# Reading a minibinder interface on a RimI-like acetylase

The surface covered in this exercise spans a helix bearing charged and aromatic side chains, the loop after it, part of another helix and several neighbouring strands. It belongs to a Marinomonas protein annotated as a ribosomal protein S18 acetylase RimI-like enzyme, and the binder is a helical miniprotein of 64 residues. All structures and binding effects described here are computed, and none has been measured.

Target sequence: MRIRTATFNDLDKMAYLSAQIQQDQYEFEPELFLVPDDVGDKEYKRYWKQILNGKDNRVFVAEIDGDIKGYISAHIIRFNMPFMVSKNLGRIGTIVVSRTMQRSGVGRSLSEHAEQWLISVGAEAVALEVLEKNKDAQSFYTTQGYRARTRTLSKNLSEH

Starting binder: MNEQLEKVKEIYEKYLKNGGKLTEDDRAFVKGFARTAAMDGDMIYVQMLAPQEVVKFINEVAKQ

The two are predicted to dock like this:
């Protein structure tokens, strides 16, 4: 297994893997997310092409036998507001591992590389969002030292 | 995110100068940005970093 920075040649496989996580988000919370839309392939590649060229973002892919089996995106947000405790906040965006490679250490290797990069660009903390129903992701990040800081609560008002 | 949001701001400025028209490429970029920010839970940071008119523009383009 090789963790490396993504290139433009990885965009097709990244788009395929991103559909996996979008379907998972829908299945966890169908009232919050819609099913993936086929129109998104062009929008995905256009946006992520710019991400791969940027300085405030890094995407790592997990390559196994010449095939991409997962990726992680990370970015840093720099605030210049005097009331912010952290001026440089790291974010983990997407992490996805092919269903055939789950529980093989791919996710841990991806997240370790993303965190190392965030440290190298001056991130003071790292934060991410995990769905309440996604217990596997919660366990994965808790094992790596993450802890919950906030909770979003909601209530439907349109049904009786 | 700072770099991508600056590009959205540039697209918004072109949109205003071009009579409210976007190229297909610029539309795809803004939609991709909005989708990714929503999926990652980053819209609160977008609202902190961008003027309200830019946030409104992002939301309008995302509906298209």

Each variant makes several replacements in the binder and is compared with the best design so far, initially the starting binder. Because replacements come together, explanations are inferences, and no single change can take sure credit or blame.

## The binder's N-terminus and second helix

Binder Q4 lies against target Y47, Q50 and I51 and hydrogen-bonds to Q50 and N57, while binder A28 meets target E43 and R46, and T36 meets Y47. What does Q4E+A28E+T36P do?

It is expected to hurt greatly. The binder has no reliable placement, so new contacts cannot be read. Proline may disrupt the second helix, and the added negative charges may suit their surroundings poorly.

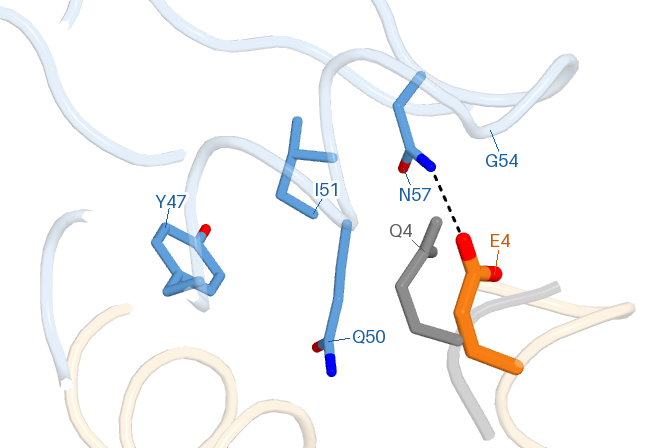
Q4E with target Y47, Q50, I51 and N57, showing the old side chain in gray, the new one in orange and target residues in blue. Each close-up shows one of several predicted models, with close polar atoms joined by dashes; some don't hold up in repeat predictions, and the text doesn't count them.

Binder E3 hydrogen-bonds to the backbone of target K55 and D56, R35 bonds to target Q22, and M48 grazes target F79 and M81. How does E3D+R35H+M48F fare?

This variant is expected to hurt. Binder D3 gains a salt bridge to target K55 and F48 rests on M81, but the backbone bonds disappear and H35 finds no steady partner. The shorter side chains at 3 and 35 probably lack the necessary reach.

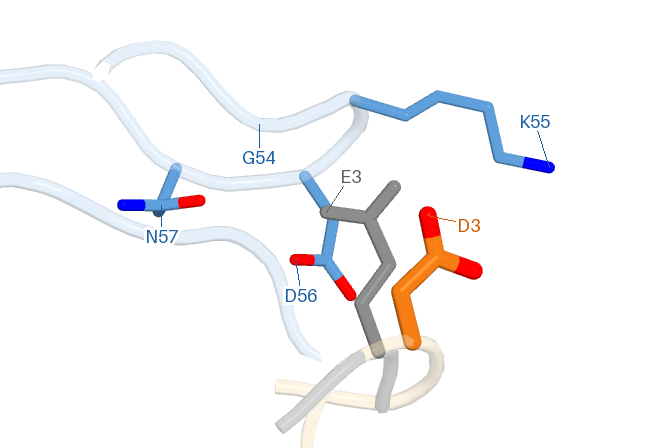
E3D beside target G54, K55, D56 and N57.

What follows from M1K+Q4Y+A28W, given that binder M1 rests on target I77, Q4 on the Y47 to I51 stretch, and A28 on E43 and R46?

The combination is expected to hurt badly, and no dependable bound arrangement emerges. The large rings may crowd the target helix, though no contacts are available to confirm this.

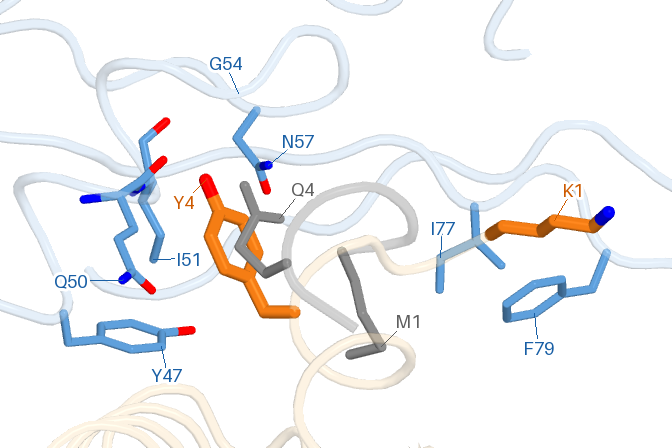
Q4Y and M1K near target Y47, Q50, I51 and I77.

Binder E3 holds the target's G54 to D56 loop, and G32 only skims target E43 and Y47. What is the effect of E3L+G32I?

It is expected to hurt severely. Binder I32 contacts target E43, Y44 and Y47, but L3 hardly reaches D56, and binder A28, F33 and R35 lose their contacts with R46, Y47 and Q22, respectively. Leucine's side chain cannot hydrogen-bond, and isoleucine may wedge the helices apart.

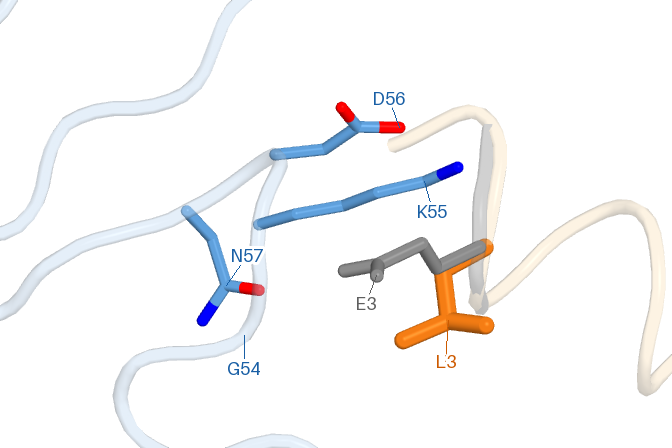
E3L beside target G54, K55, D56 and N57.

What about N2D+E3D+G32D, where binder N2 bonds to the backbone of target R78, E3 bonds to the target loop, and G32 faces target E43 and Y47?

These replacements are expected to hurt heavily, leaving the binder's position uncertain. Extra negative charge near target D56 and E43 is a plausible cause.

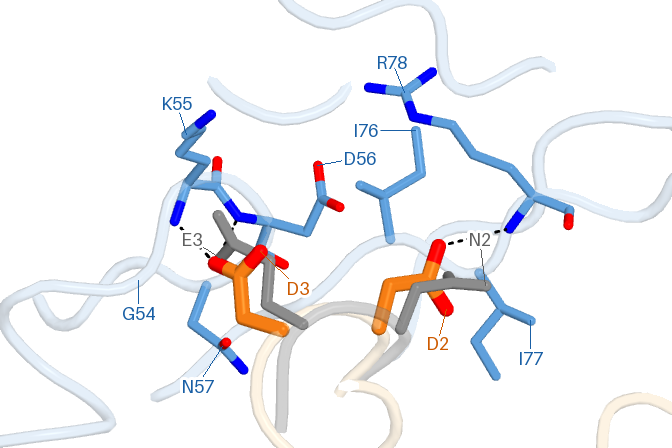
E3D and N2D near target K55, D56, I77 and R78.

Binder D25 forms a salt bridge with target R46, A28 sits against E43 and R46, and M1 touches I77. Where does M1T+D25Q+A28Y lead?

It too is expected to hurt greatly, and it yields no trustworthy complex. Glutamine cannot keep the charge pairing, and tyrosine may fit poorly at 28.

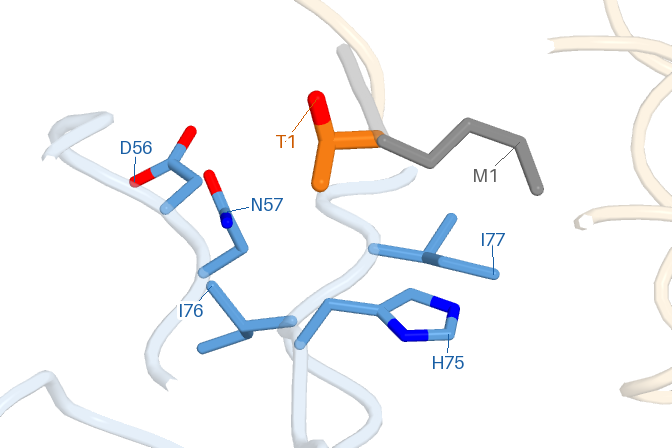
M1T near target H75, I76 and I77.

## The target's strand edge and nearby loop

Binder N2 hydrogen-bonds to the backbone of target R78, and R35 to target Q22. What happens with N2W+R35K?

The pair is expected to help and is carried forward. Binder W2 lies on target H75 and I77, while K35 keeps the bond to Q22. Binder M1 leaves I77 and pairs its backbone with that of R78, and the backbone of D25 bonds to target Q50. Tryptophan's broad ring probably covers the strand surface better than asparagine can.

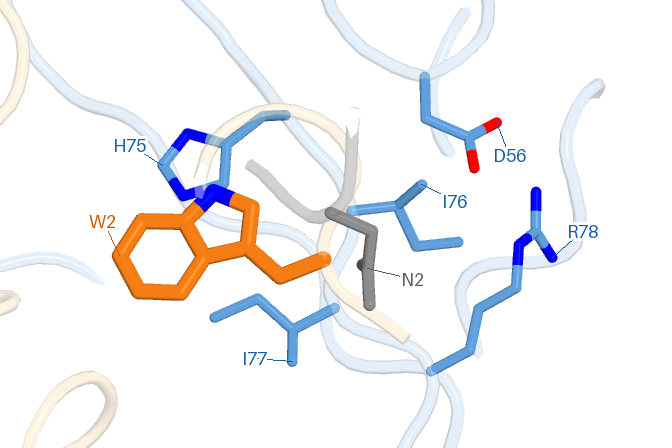
N2W with target H75, I77 and R78.

In this new design, binder E3 still bonds to the backbone of target K55 and D56, and L49 rests on target F79. How does E3D+L49A compare?

It is expected to hurt considerably. Binder D3 keeps the K55 bond but loses the one to D56, whose like charge is now close. Binder A49 still touches F79, while M1 loses its pairing with R78. Aspartate again seems too short to hold the loop fully.

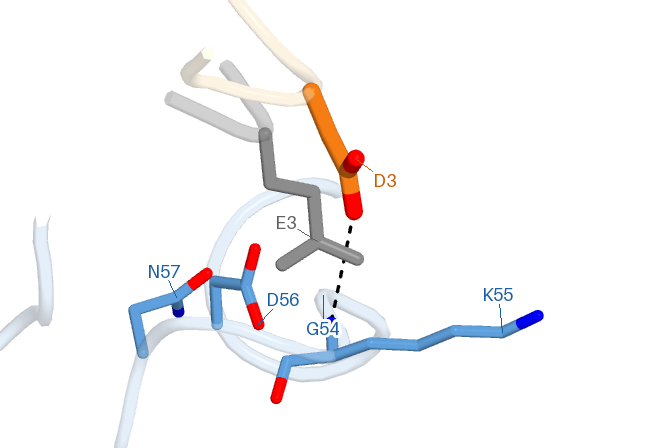
E3D with target G54, K55, D56 and N57.

Binder E24 and D25 both form salt bridges with target R46, and M1 pairs with R78 through its backbone. What does M1V+E24M+D25S bring?

This variant is expected to hurt sharply. Binder V1 preserves the backbone pairing, but M24 only brushes R46 and S25 bonds to target Q50. Leaving the arginine without its acidic partners is the likeliest cost.

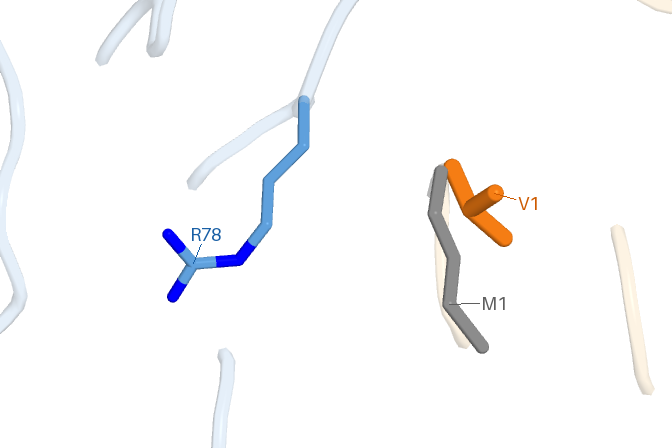
M1V beside target R78.

And W2H+D25G, which alters the binder's ring on target H75 and I77 and its aspartate paired with R46?

It is expected to hurt. Binder H2 touches I77 and bonds to D56 and R78 but leaves H75. Binder G25 makes a backbone bond to R46, yet the salt bridges from 24 and 25 vanish. The new hydrogen bonds apparently do not repay the lost ring coverage and charge pairing.

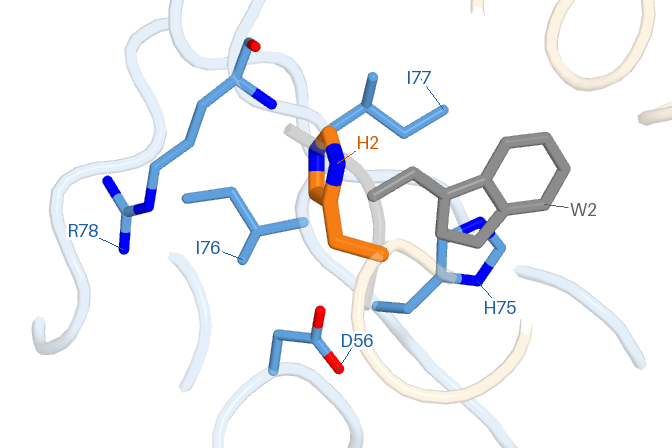
W2H with target D56, H75, I77 and R78.

## The target's aromatic helix face

Binder K31 forms a salt bridge with target E43, T36 now only grazes target Y47 and W48, and N59 has no steady partner. What comes of K31Y+T36V+N59Q?

The variant is expected to help, and it becomes the best design so far. Binder V36 nestles against target Y44, Y47 and W48, Y31 touches E43 without the salt bridge, and Q59 still has no steady contact. Binder E3 and D40 gain bonds to the backbone of target N57 and T94, respectively. Valine resembles threonine in shape but lacks its hydroxyl, which probably suits this aromatic pocket.

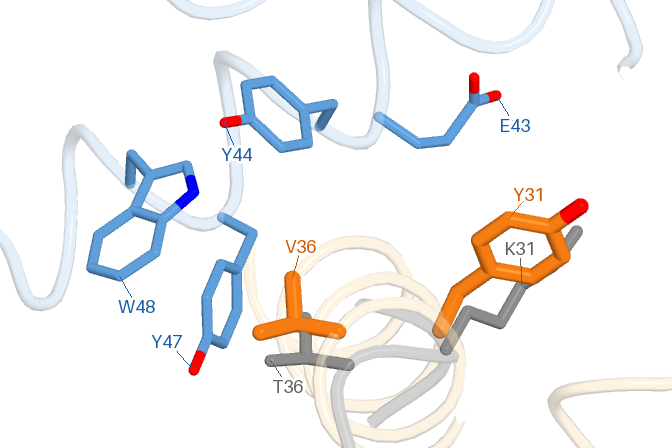
T36V and K31Y with target E43, Y44, Y47 and W48.

How does E3T+F29I+D42Q fare, when binder E3 bonds along target K55 to N57, F29 covers target Y47, Q50 and I51, and D42 pairs with target H75 and R91?

It is expected to hurt greatly. Binder T3 and Q42 make only glancing contacts, and I29 touches R46 instead of the old patch. Weakening several separate anchors together probably explains the result.

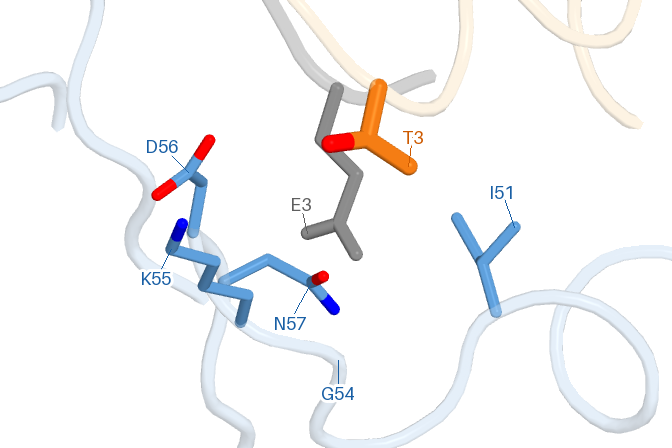
E3T near target I51, K55, D56 and N57.

Binder A28 touches target R46, F33 lies on Y47, and L49 on F79 and M81. What is the effect of A28L+F33A+L49E?

The set is expected to hurt badly. Binder L28 spans target K42, E43 and R46, and A33 still touches Y47, but E49 has no steady contact and W2 leaves H75 and I77. Charge likely suits the greasy F79 patch poorly, and removing the ring at 33 may loosen the binder's own packing.

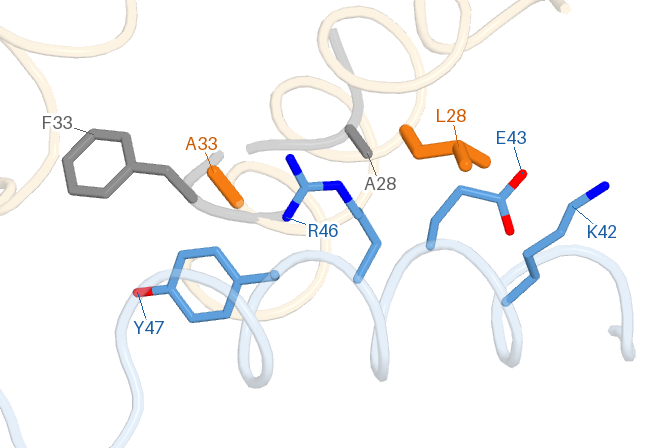
A28L and F33A with target K42, E43, R46 and Y47.

Binder K7 skims target Q50, V36 occupies the aromatic pocket, and M39 leans on target Q22 with a backbone bond to Q25. What does K7Q+V36L+M39K do?

It is expected to hurt substantially. Binder Q7 and L36 keep the same partners, while K39 retains the backbone bond but no longer leans on Q22. Binder E3 and Q4 both leave target I51. Leucine's bulk may shift the binder, but the contacts do not clearly explain so large an effect.

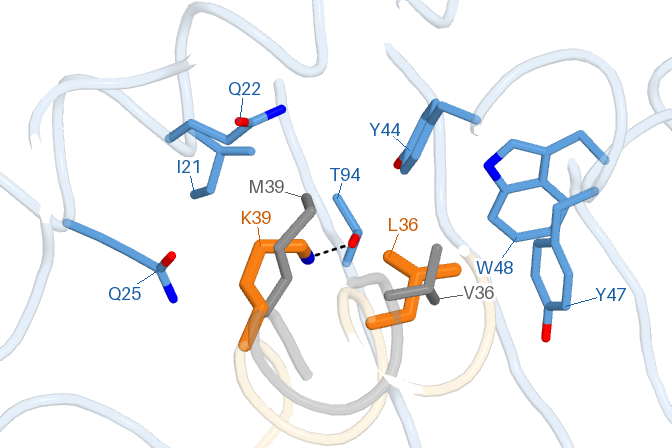
M39K and V36L with target Q22, Q25, Y44, Y47 and W48.

## Along the binder's second and third helices

Binder D40 lies on target G93 and bonds to R91 and to both the backbone and side chain of T94, while K7 and K35 lightly touch target Q50 and Q22, respectively. What follows from K7T+K35Q+D40Q?

This is expected to hurt severely. Binder T7 and Q35 remain peripheral, and Q40 keeps most of the old contacts but loses the T94 backbone bond. Binder E3 also loses its bond to the N57 backbone. Aspartate's short carboxylate may fit the T94 site particularly well.

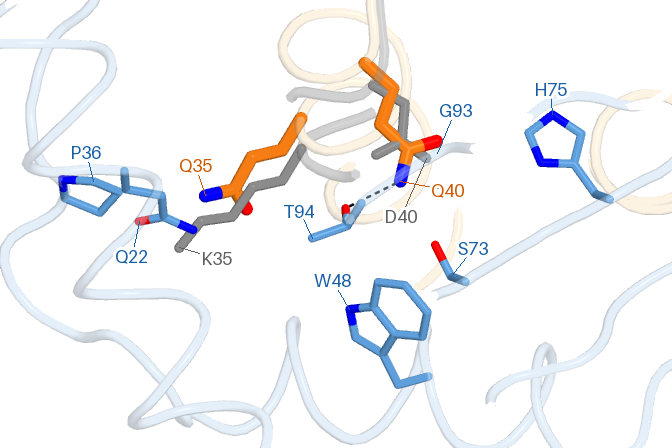
D40Q and K35Q near target Q22, G93 and T94.

What of W2N+M39I+D40E, with binder W2 on target H75 and I77, M39 on Q22, and D40 bonded to T94?

It is expected to hurt greatly. Binder N2 trades ring packing for a bond to the R78 backbone, and I39 keeps methionine's partners. Binder E40 reaches target S73 but misses the T94 backbone, as glutamine did. Length may therefore matter at 40, although the loss of tryptophan could also be responsible.

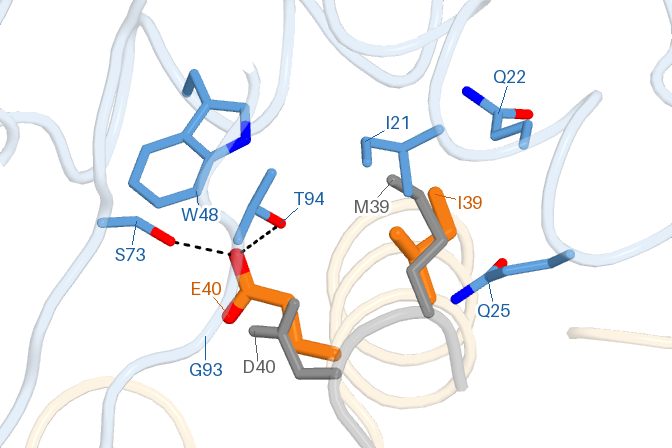
D40E and M39I near target Q22, Q25, S73 and T94.

Binder A28 touches target R46, Y31 lies on E43, and M48 grazes F79, M81 and M84. How does A28L+Y31K+M48N compare?

The combination is expected to help and is kept. Binder L28 spreads across target K42, E43 and R46, K31 restores the salt bridge with E43, and N48 has no steady contact. Leucine probably packs against the hydrocarbon stems of those charged residues. Its presence in an earlier, much poorer variant shows how strongly accompanying replacements matter.

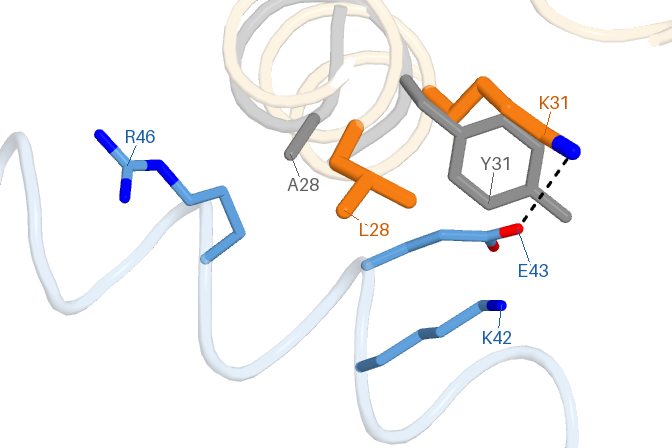
A28L and Y31K with target K42, E43 and R46.

## What this target wants from a binder

That last variant is the best overall, carrying N2W+A28L+R35K+T36V+M48N+N59Q relative to the start. Together these are expected to help greatly, and the interface is modelled with confidence.

Final binder: MWEQLEKVKEIYEKYLKNGGKLTEDDRLFVKGFAKVAAMDGDMIYVQNLAPQEVVKFIQEVAKQ

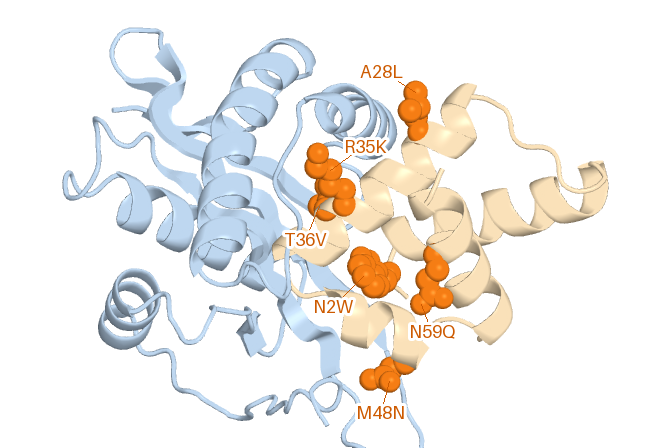
The whole final complex, with the target in pale blue, the binder in pale orange and side chains that differ from the start as orange spheres.

At the binder's N-terminus, the predictions favor tryptophan at 2 over target H75 and I77, glutamate at 3 to reach the K55 to N57 backbone, and glutamine at 4 against Y47 and I51.

Along the target helix, they favor binder designs with aspartate at 25 for R46, lysine at 31 for E43, leucine at 28, phenylalanines at 29 and 33 on Y47, and a compact valine at 36 against Y44 and Y47. Further along, the favored design keeps binder M39 on target Q22, D40 at T94, D42 at H75 and R91, and Y45 on I77, L89 and R91, though Y45 is never varied.

The predictions disfavor variants that shorten binder E3, lengthen D40, remove the acids facing target R46, put a side chain at 32, or introduce proline at 36, glutamate or large rings at 28, or a negative charge at 49. Each warning rests on combined replacements, so it describes a pattern rather than an isolated effect.